User: How can a small binder cover exposed hydrophobic side chains while satisfying the backbone groups and mixed charges around them? That is the problem at this site on a Bacillaceae phosphoesterase.

The target sequence is: MKILVLSDTHGWKEELVSFLNPLRSQVDLILHAGDSELAEDTNALMDVKTVAGNCDVFASFPSEEILDLGKHRIQLTHGHYEGVKSSLSELVRKAQDNGASIAIYGHTHIPKVQRVDNVITINPGSLRLPKGPFEGSYCMIELSEDKISIDYFTMNGSPIEELQARF

The starting minibinder, 88 residues long, is: QSSAEVLALAQRLAEQSPNPNYRRYYASQLVAHAGRGDEDAEQELQRRLGSDEPVRLYWRLYQRHPGELQENAREAEEEFLRQRRALQ

Backbone model:
Amino acid sequence: MKILVLSDTHGWKEELVSFLNPLRSQVDLILHAGDSELAEDTNALMDVKTVAGNCDVFASFPSEEILDLGKHRIQLTHGHYEGVKSSLSELVRKAQDNGASIAIYGHTHIPKVQRVDNVITINPGSLRLPKGPFEGSYCMIELSEDKISIDYFTMNGSPIEELQARF
Amino acid sequence: QSSAEVLALAQRLAEQSPNPNYRRYYASQLVAHAGRGDEDAEQELQRRLGSDEPVRLYWRLYQRHPGELQENAREAEEEFLRQRRALQ
């Protein structure tokens, strides 16, 4: 199973359509970790599972999604309630309470993969407004029965090799 | 538009709409105002802590990381005002 993950696109609409269209046929699932700043009925988010970030006031996106994908349970949240700019501890605690082994978040605009206790935390970064040393990014998660692979890419599809992770 | 007027508008929208994100937005602003010493907001916060889940969640964030709560609330307010103008 192949999952495209992006976040924090902050109002990109036509840009998001153009970015996603060639990738839609290559993946089984598309997740957006919030702060899209788009209406819930926009074509740009068609068939994209989207949660509300702190800047998503007027759309009715949910605050979290829990996804059961075979042996894996994924928690999708933006992370602003959990204080992810300060610490991952609350994000991980919520994932453990939900029985999730993977916690996807956004909010920081910094791409990062980190295992904390029994939870793999994944932030795809921001395509539009990256922070830190990396340019705009998204990630691909490959799930098999006993393997989790995370690869990061710039908007143009160039791999960001130092961010790769395997579990 | 004054910060107090924006908070009052957010409260009215949260009360008049089924969209849960209006209630979540109002909660963020209420906690931020209370954290800055707004006495009316402090009183309203106390009334809601027992029954309003978004208020409890944002209050917990404030207690652990007050600076992050304030920054998140400021960012949300900027976008709220931008999008509100587009709806008018």

Advisor: The starting design mixes nonpolar and polar contacts. Its helices 2 and 5 meet V57 and F58 on a target loop, while helix 4 lies against target H80 and Y81. Helix 5 also reaches the target's acidic E37, its basic K85 and the backbone from V84 to S86. All structures and binding effects here are computed, and none has been tested experimentally.

User: What happens with Y to I at position 22, in binder helix 2?

Advisor: The mutant shows a large predicted loss, so the parent sequence, meaning the best design so far, stays unchanged. Binder Y22 rests against target V57 and F58. Isoleucine is smaller and branches near the backbone, which may alter that fit, but the mutant cannot be placed reliably on the target, leaving the cause uncertain.

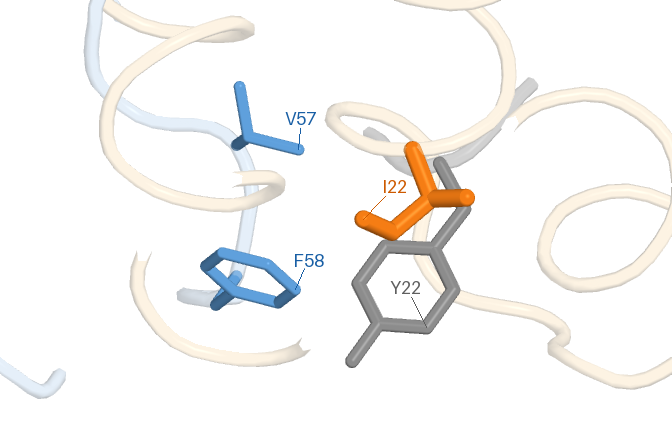
Y to I at position 22 is overlaid on the parent's pose, with the old side chain gray, the new one orange and target V57 and F58 blue. The close-ups each come from a single predicted structure, whose polar contacts are dashed; the text counts only contacts that most of the models share.

User: And R to G at position 24, in the same helix?

Advisor: This brings a predicted gain and enters the parent sequence. Binder R24 lies against target Y81, which glycine hardly reaches, and binder L87 also loses contact with target F58. Reduced contact does not explain a gain, though the long, charged arginine may be costly to accommodate here.

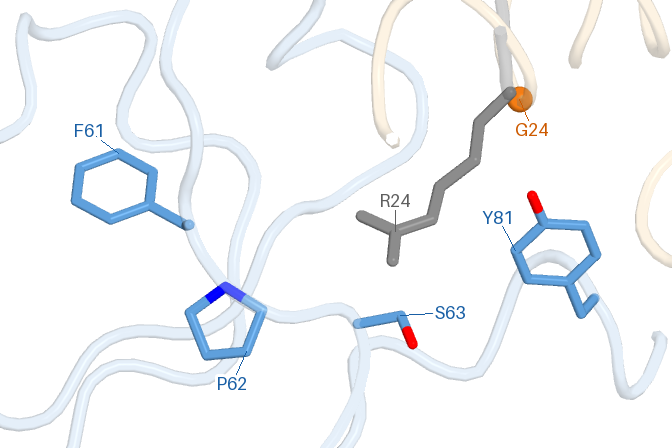
R to G at position 24 is shown with target F61, P62, S63 and Y81.

User: What about N to S at position 21?

Advisor: Predicted binding is about the same, and N21 stays. This helix 2 asparagine hydrogen-bonds to the target backbone at A59 and F61. Serine bonds at D56 and A59 instead and touches F58 as well as V57, while binder N19 loses its bond to target A59 and binder Y22 leaves target V57. Either small polar residue seems able to engage this loop.

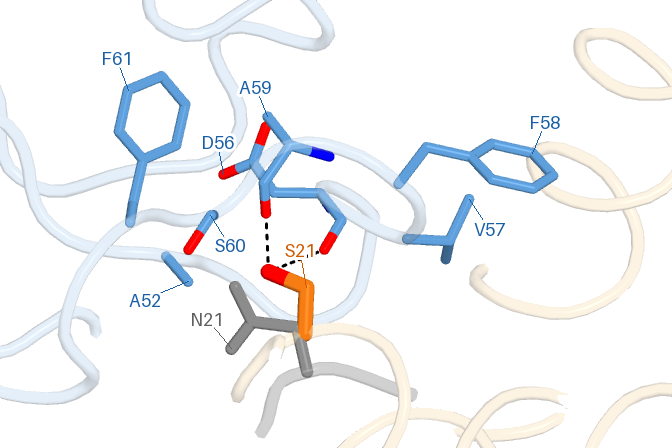
N to S at position 21 appears beside the target loop from D56 to F61.

User: Suppose a mutant combines N to H at position 19, Y to A at position 58 and E to W at position 75?

Advisor: Together they cause a large predicted loss, and none is kept. In a binder loop, H19 trades backbone bonds at target F58 and A59 for a bond to S60. On helix 4, A58 gives up tyrosine's hydrogen bond to target H80 and its packing against H80 and Y81. On helix 5, W75 loses glutamate's bond to target N54 and salt bridge to K85, and only grazes the surface. Any of these could contribute.

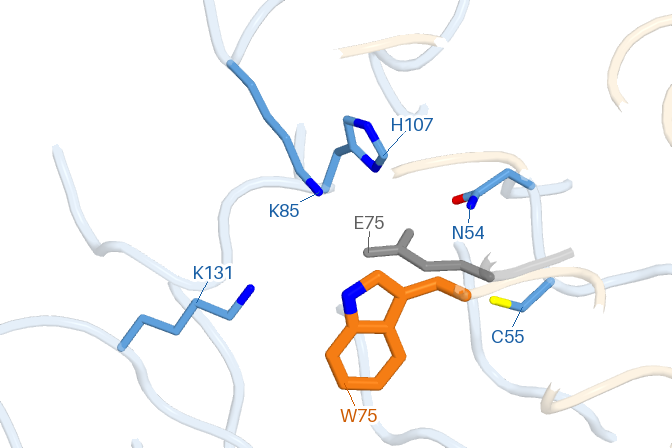
E to W at position 75 is drawn with target N54, C55, K85, H107 and K131.

User: How does L to H at position 61, in helix 4, fare?

Advisor: A large loss is predicted, so leucine remains. Binder L61 only brushes target H80, Y81 and G83, and the mutant has no dependable modeled placement. Such light contacts explain little; perhaps leucine supports the binder's own packing in a way that a polar ring cannot.

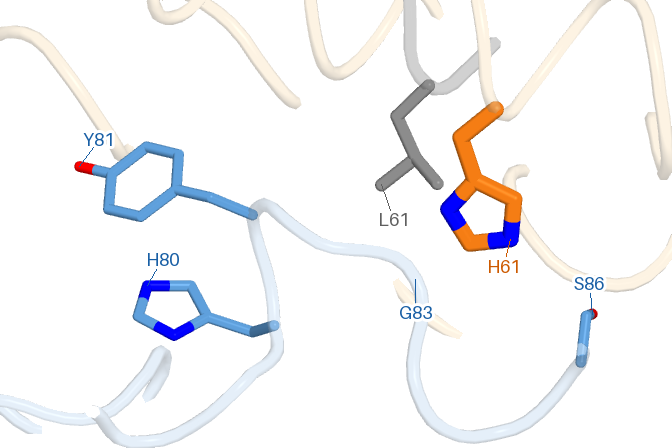
L to H at position 61 is shown near target H80, Y81, G83 and S86.

User: What of Y to I at position 58, E to A at position 71 and F to V at position 80 together?

Advisor: The result is a large predicted loss, and the parent sequence stands. In the parent, binder Y58 contacts target H80 and Y81, binder E71 pairs with target K85, and binder F80 covers target V57 and F58. The replacements remove aromatic surface and a charge at once. With no trustworthy bound model, their effects cannot be separated.

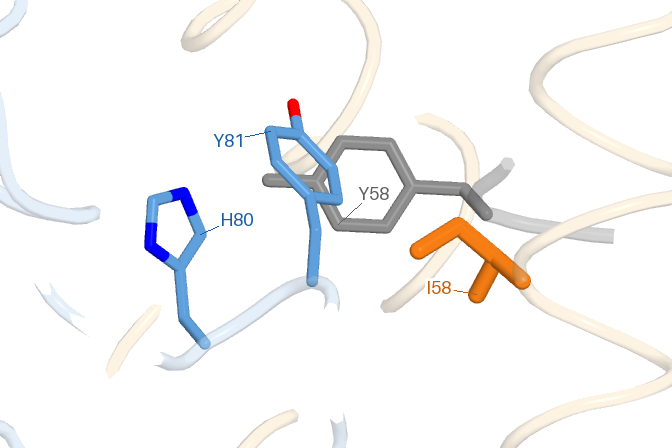
Y to I at position 58 appears with target H80 and Y81.

User: And H to Y at position 65, in the loop before helix 5?

Advisor: This mutant suffers a large predicted loss and is set aside. Both rings lie against target S86, but with tyrosine, binder E68 loses its hydrogen bond to the backbone of target V84. The larger ring may disturb the local fit, although that bond alone is a thin explanation.

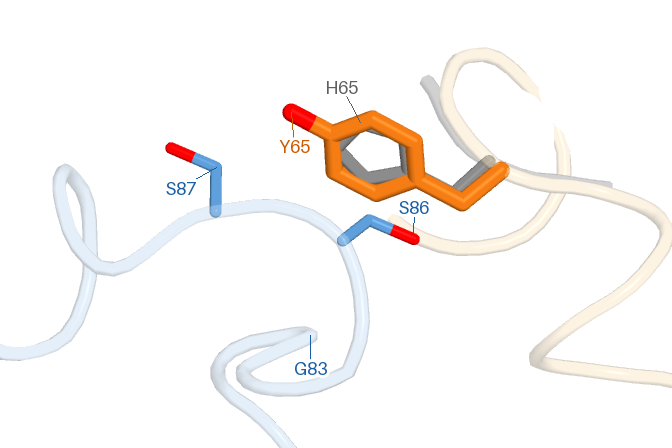
H to Y at position 65 is drawn beside target G83, S86 and S87.

User: What does E to A at position 79, in helix 5, do?

Advisor: It gives a predicted gain and is carried forward. Binder E79 puts a negative charge near target E37, and alanine removes it while still touching target C55. Binder Q83 now hydrogen-bonds to target E37 and the backbone of C55 and V57, though binder Y58 loses its bond to target H80. Relief of charge repulsion is the likely reason.

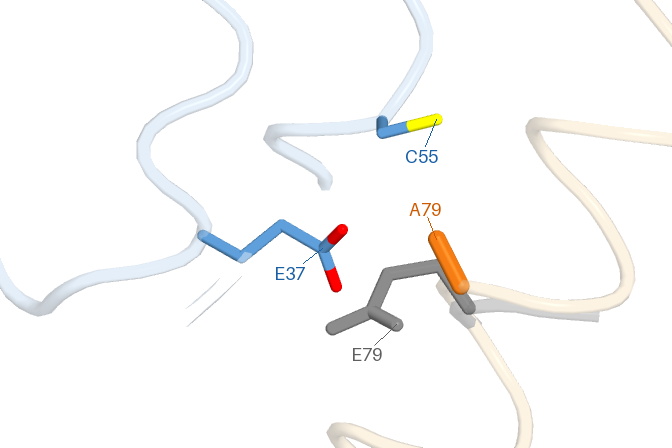
E to A at position 79 is shown with target E37 and C55.

User: How about E to R at position 71, on that helix?

Advisor: The prediction is essentially unchanged, so E71 is retained. Arginine gives up the salt bridge to target K85 and finds no stable partner, and binder N72 loses its bond to the backbone of target H80. The salt bridge seems dispensable, perhaps because binder E75 also pairs with that lysine.

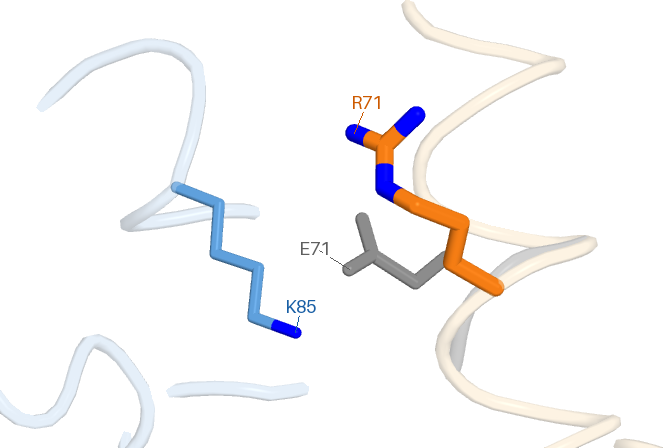
E to R at position 71 appears beside target K85.

User: And L to Q at position 57, in helix 4?

Advisor: Neither gain nor loss is evident in the prediction, and leucine stays. Both side chains rest on target Y81, suggesting that this contact tolerates a polar tip. Binder Y58 regains its bond to target H80, while binder Q83 loses its bond to the backbone of target V57.

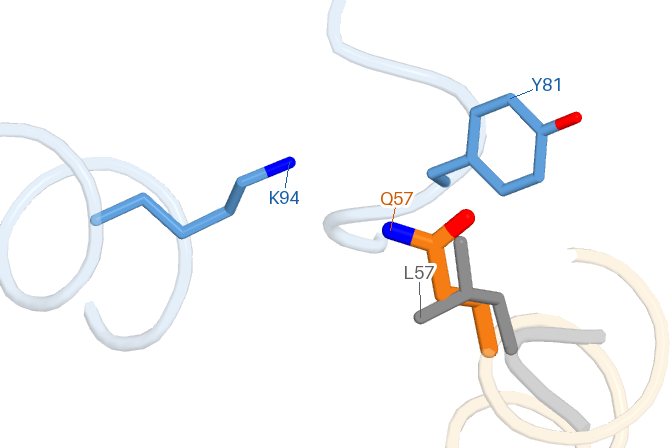
L to Q at position 57 is drawn with target Y81 and K94.

User: What follows from Y to I at position 22, Y to F at position 25 and L to R at position 87?

Advisor: A predicted gain follows, and all three join the parent sequence. Binder I22 keeps the contacts with target V57 and F58 and adds a backbone-to-backbone hydrogen bond with V57. Nearby, binder F25 still meets target V57, now without a hydroxyl, and on helix 5, R87 lies against target F58, where arginine can suit an aromatic face. No single replacement can take the credit. Since I22 gives a large predicted loss in the starting design, its effect apparently depends on its companions or on the earlier replacements.

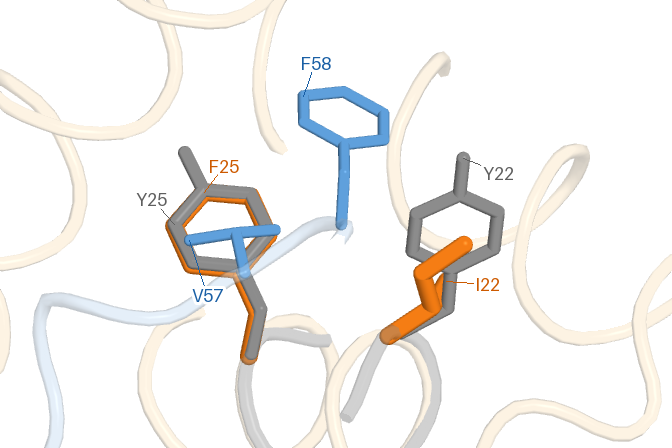
Y to I at position 22 and Y to F at position 25 are shown with target V57 and F58.

User: What about L to V at position 13, in helix 1?

Advisor: Modeled binding holds level, and the parent sequence keeps L13. Either residue only skims target F58, so the shorter side chain probably has little interface to lose.

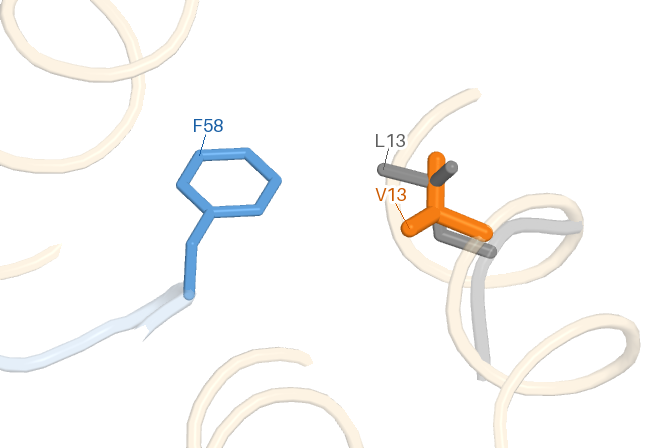
L to V at position 13 appears near target F58.

User: And N to D at position 72, in helix 5?

Advisor: Little change is predicted, so it is not adopted. Binder N72 hydrogen-bonds to target H107 and the backbone of H80, and through its own backbone to N54. Aspartate exchanges the H80 bond for a salt bridge with target K85. Binder E68 and E75 lose bonds to target V84 and N54, respectively, which may offset the new pairing.

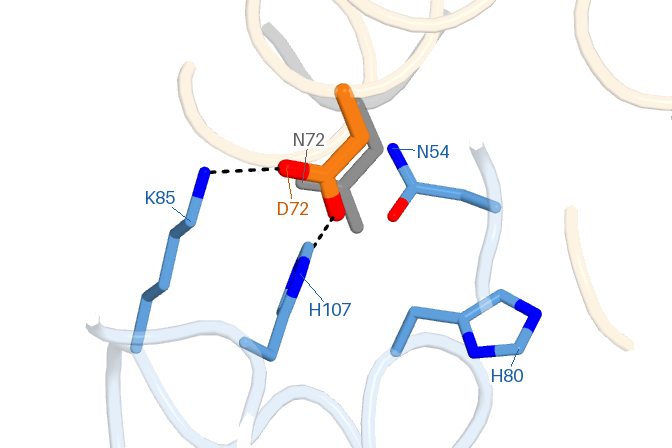
N to D at position 72 is drawn with target N54, H80, K85 and H107.

User: What if it is N to L at position 72?

Advisor: That also comes out even in the prediction, and asparagine remains. Leucine cannot make the side-chain hydrogen bonds, but it keeps the backbone bond to target N54 and nestles against that residue. All three variants share this bond, so the backbone may matter more here than the side chain.

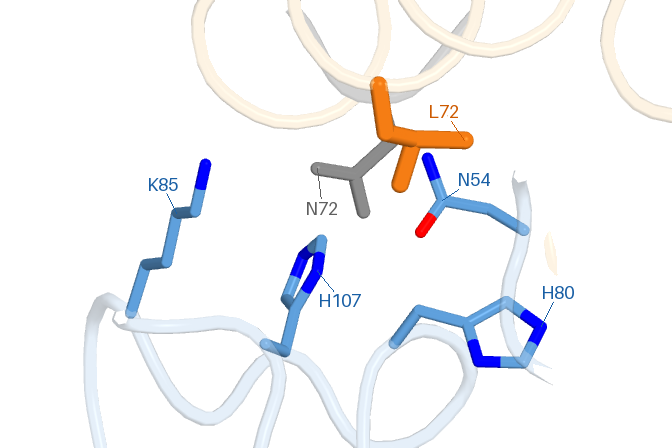
N to L at position 72 is shown among target N54, H80, K85 and H107.

User: How does I to V at position 22 compare?

Advisor: Expected binding is similar, and I22 stays. Valine loses the packing against target V57 and F58 but preserves the backbone bond to V57. Elsewhere, binder N19 regains a bond to target A59, and binder R64 loses its salt bridge to target E90. In this background, isoleucine's extra bulk seems optional.

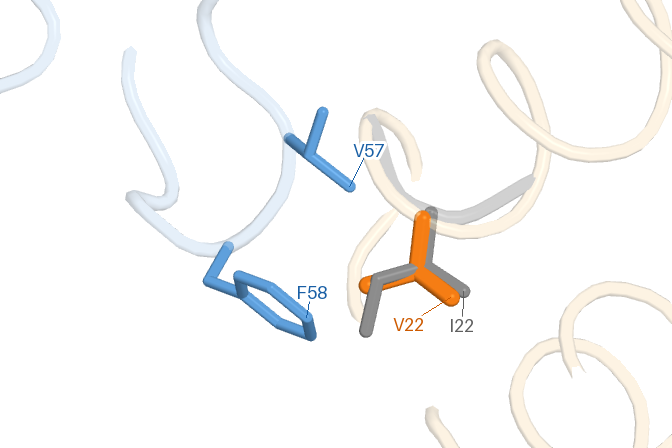
I to V at position 22 appears with target V57 and F58.

User: And Q to L at position 83, in helix 5?

Advisor: No appreciable change is predicted, so glutamine is kept. Leucine drops the hydrogen bonds to target E37 and the backbone of C55 and V57, and leans on E37 and F58, while binder I22 loses its packing against target V57. Polar groups must shed water to bond at an interface, which may explain why nonpolar contact serves about equally well.

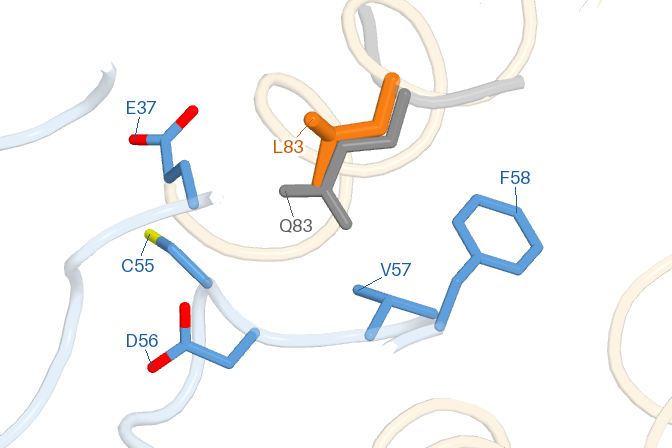
Q to L at position 83 is drawn with target E37 and the loop from C55 to F58.

User: Which design is best overall?

Advisor: It is the parent sequence carrying I22, G24, F25, A79 and R87, with a large predicted gain over the start.

Its sequence is: QSSAEVLALAQRLAEQSPNPNIRGFYASQLVAHAGRGDEDAEQELQRRLGSDEPVRLYWRLYQRHPGELQENAREAEEAFLRQRRARQ

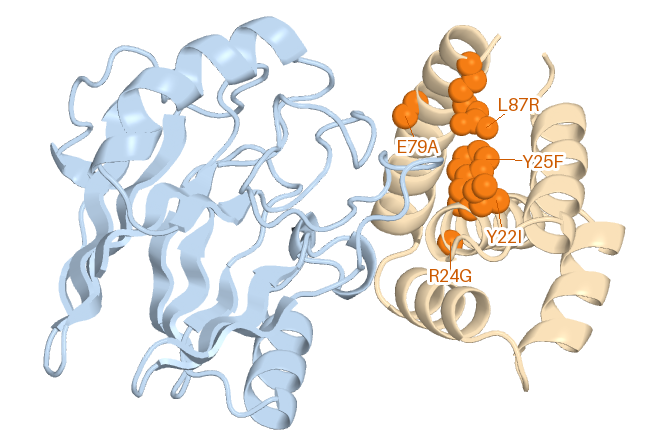
The whole complex shows the target in pale blue and the binder in pale orange, with side chains that differ from the start as orange spheres.

User: What does this target want from a binder?

Advisor: The predictions favor nonpolar cover for target V57 and F58, supplied by binder I22, F25 and F80 and bordered by R84 and R87. Small polar residues at binder positions 19 and 21 engage that loop's backbone. Binder L57 and Y58 cover target Y81, binder E68 bonds to the target backbone from V84 to S86, and binder E75 and R82 pair with target K85 and E37, respectively. Many of these roles rest on modeled contacts or combined replacements rather than isolated changes.

Single replacements favor a small, neutral residue at binder position 79, avoiding an acid beside target E37, and glycine over arginine at position 24. Binder positions 13, 21, 57, 71, 72 and 83 tolerate the alternatives tried, while position 22 depends on context. The predictions argue against histidine at 61, tyrosine at 65, and removing the ring at 58 along with other interface contacts.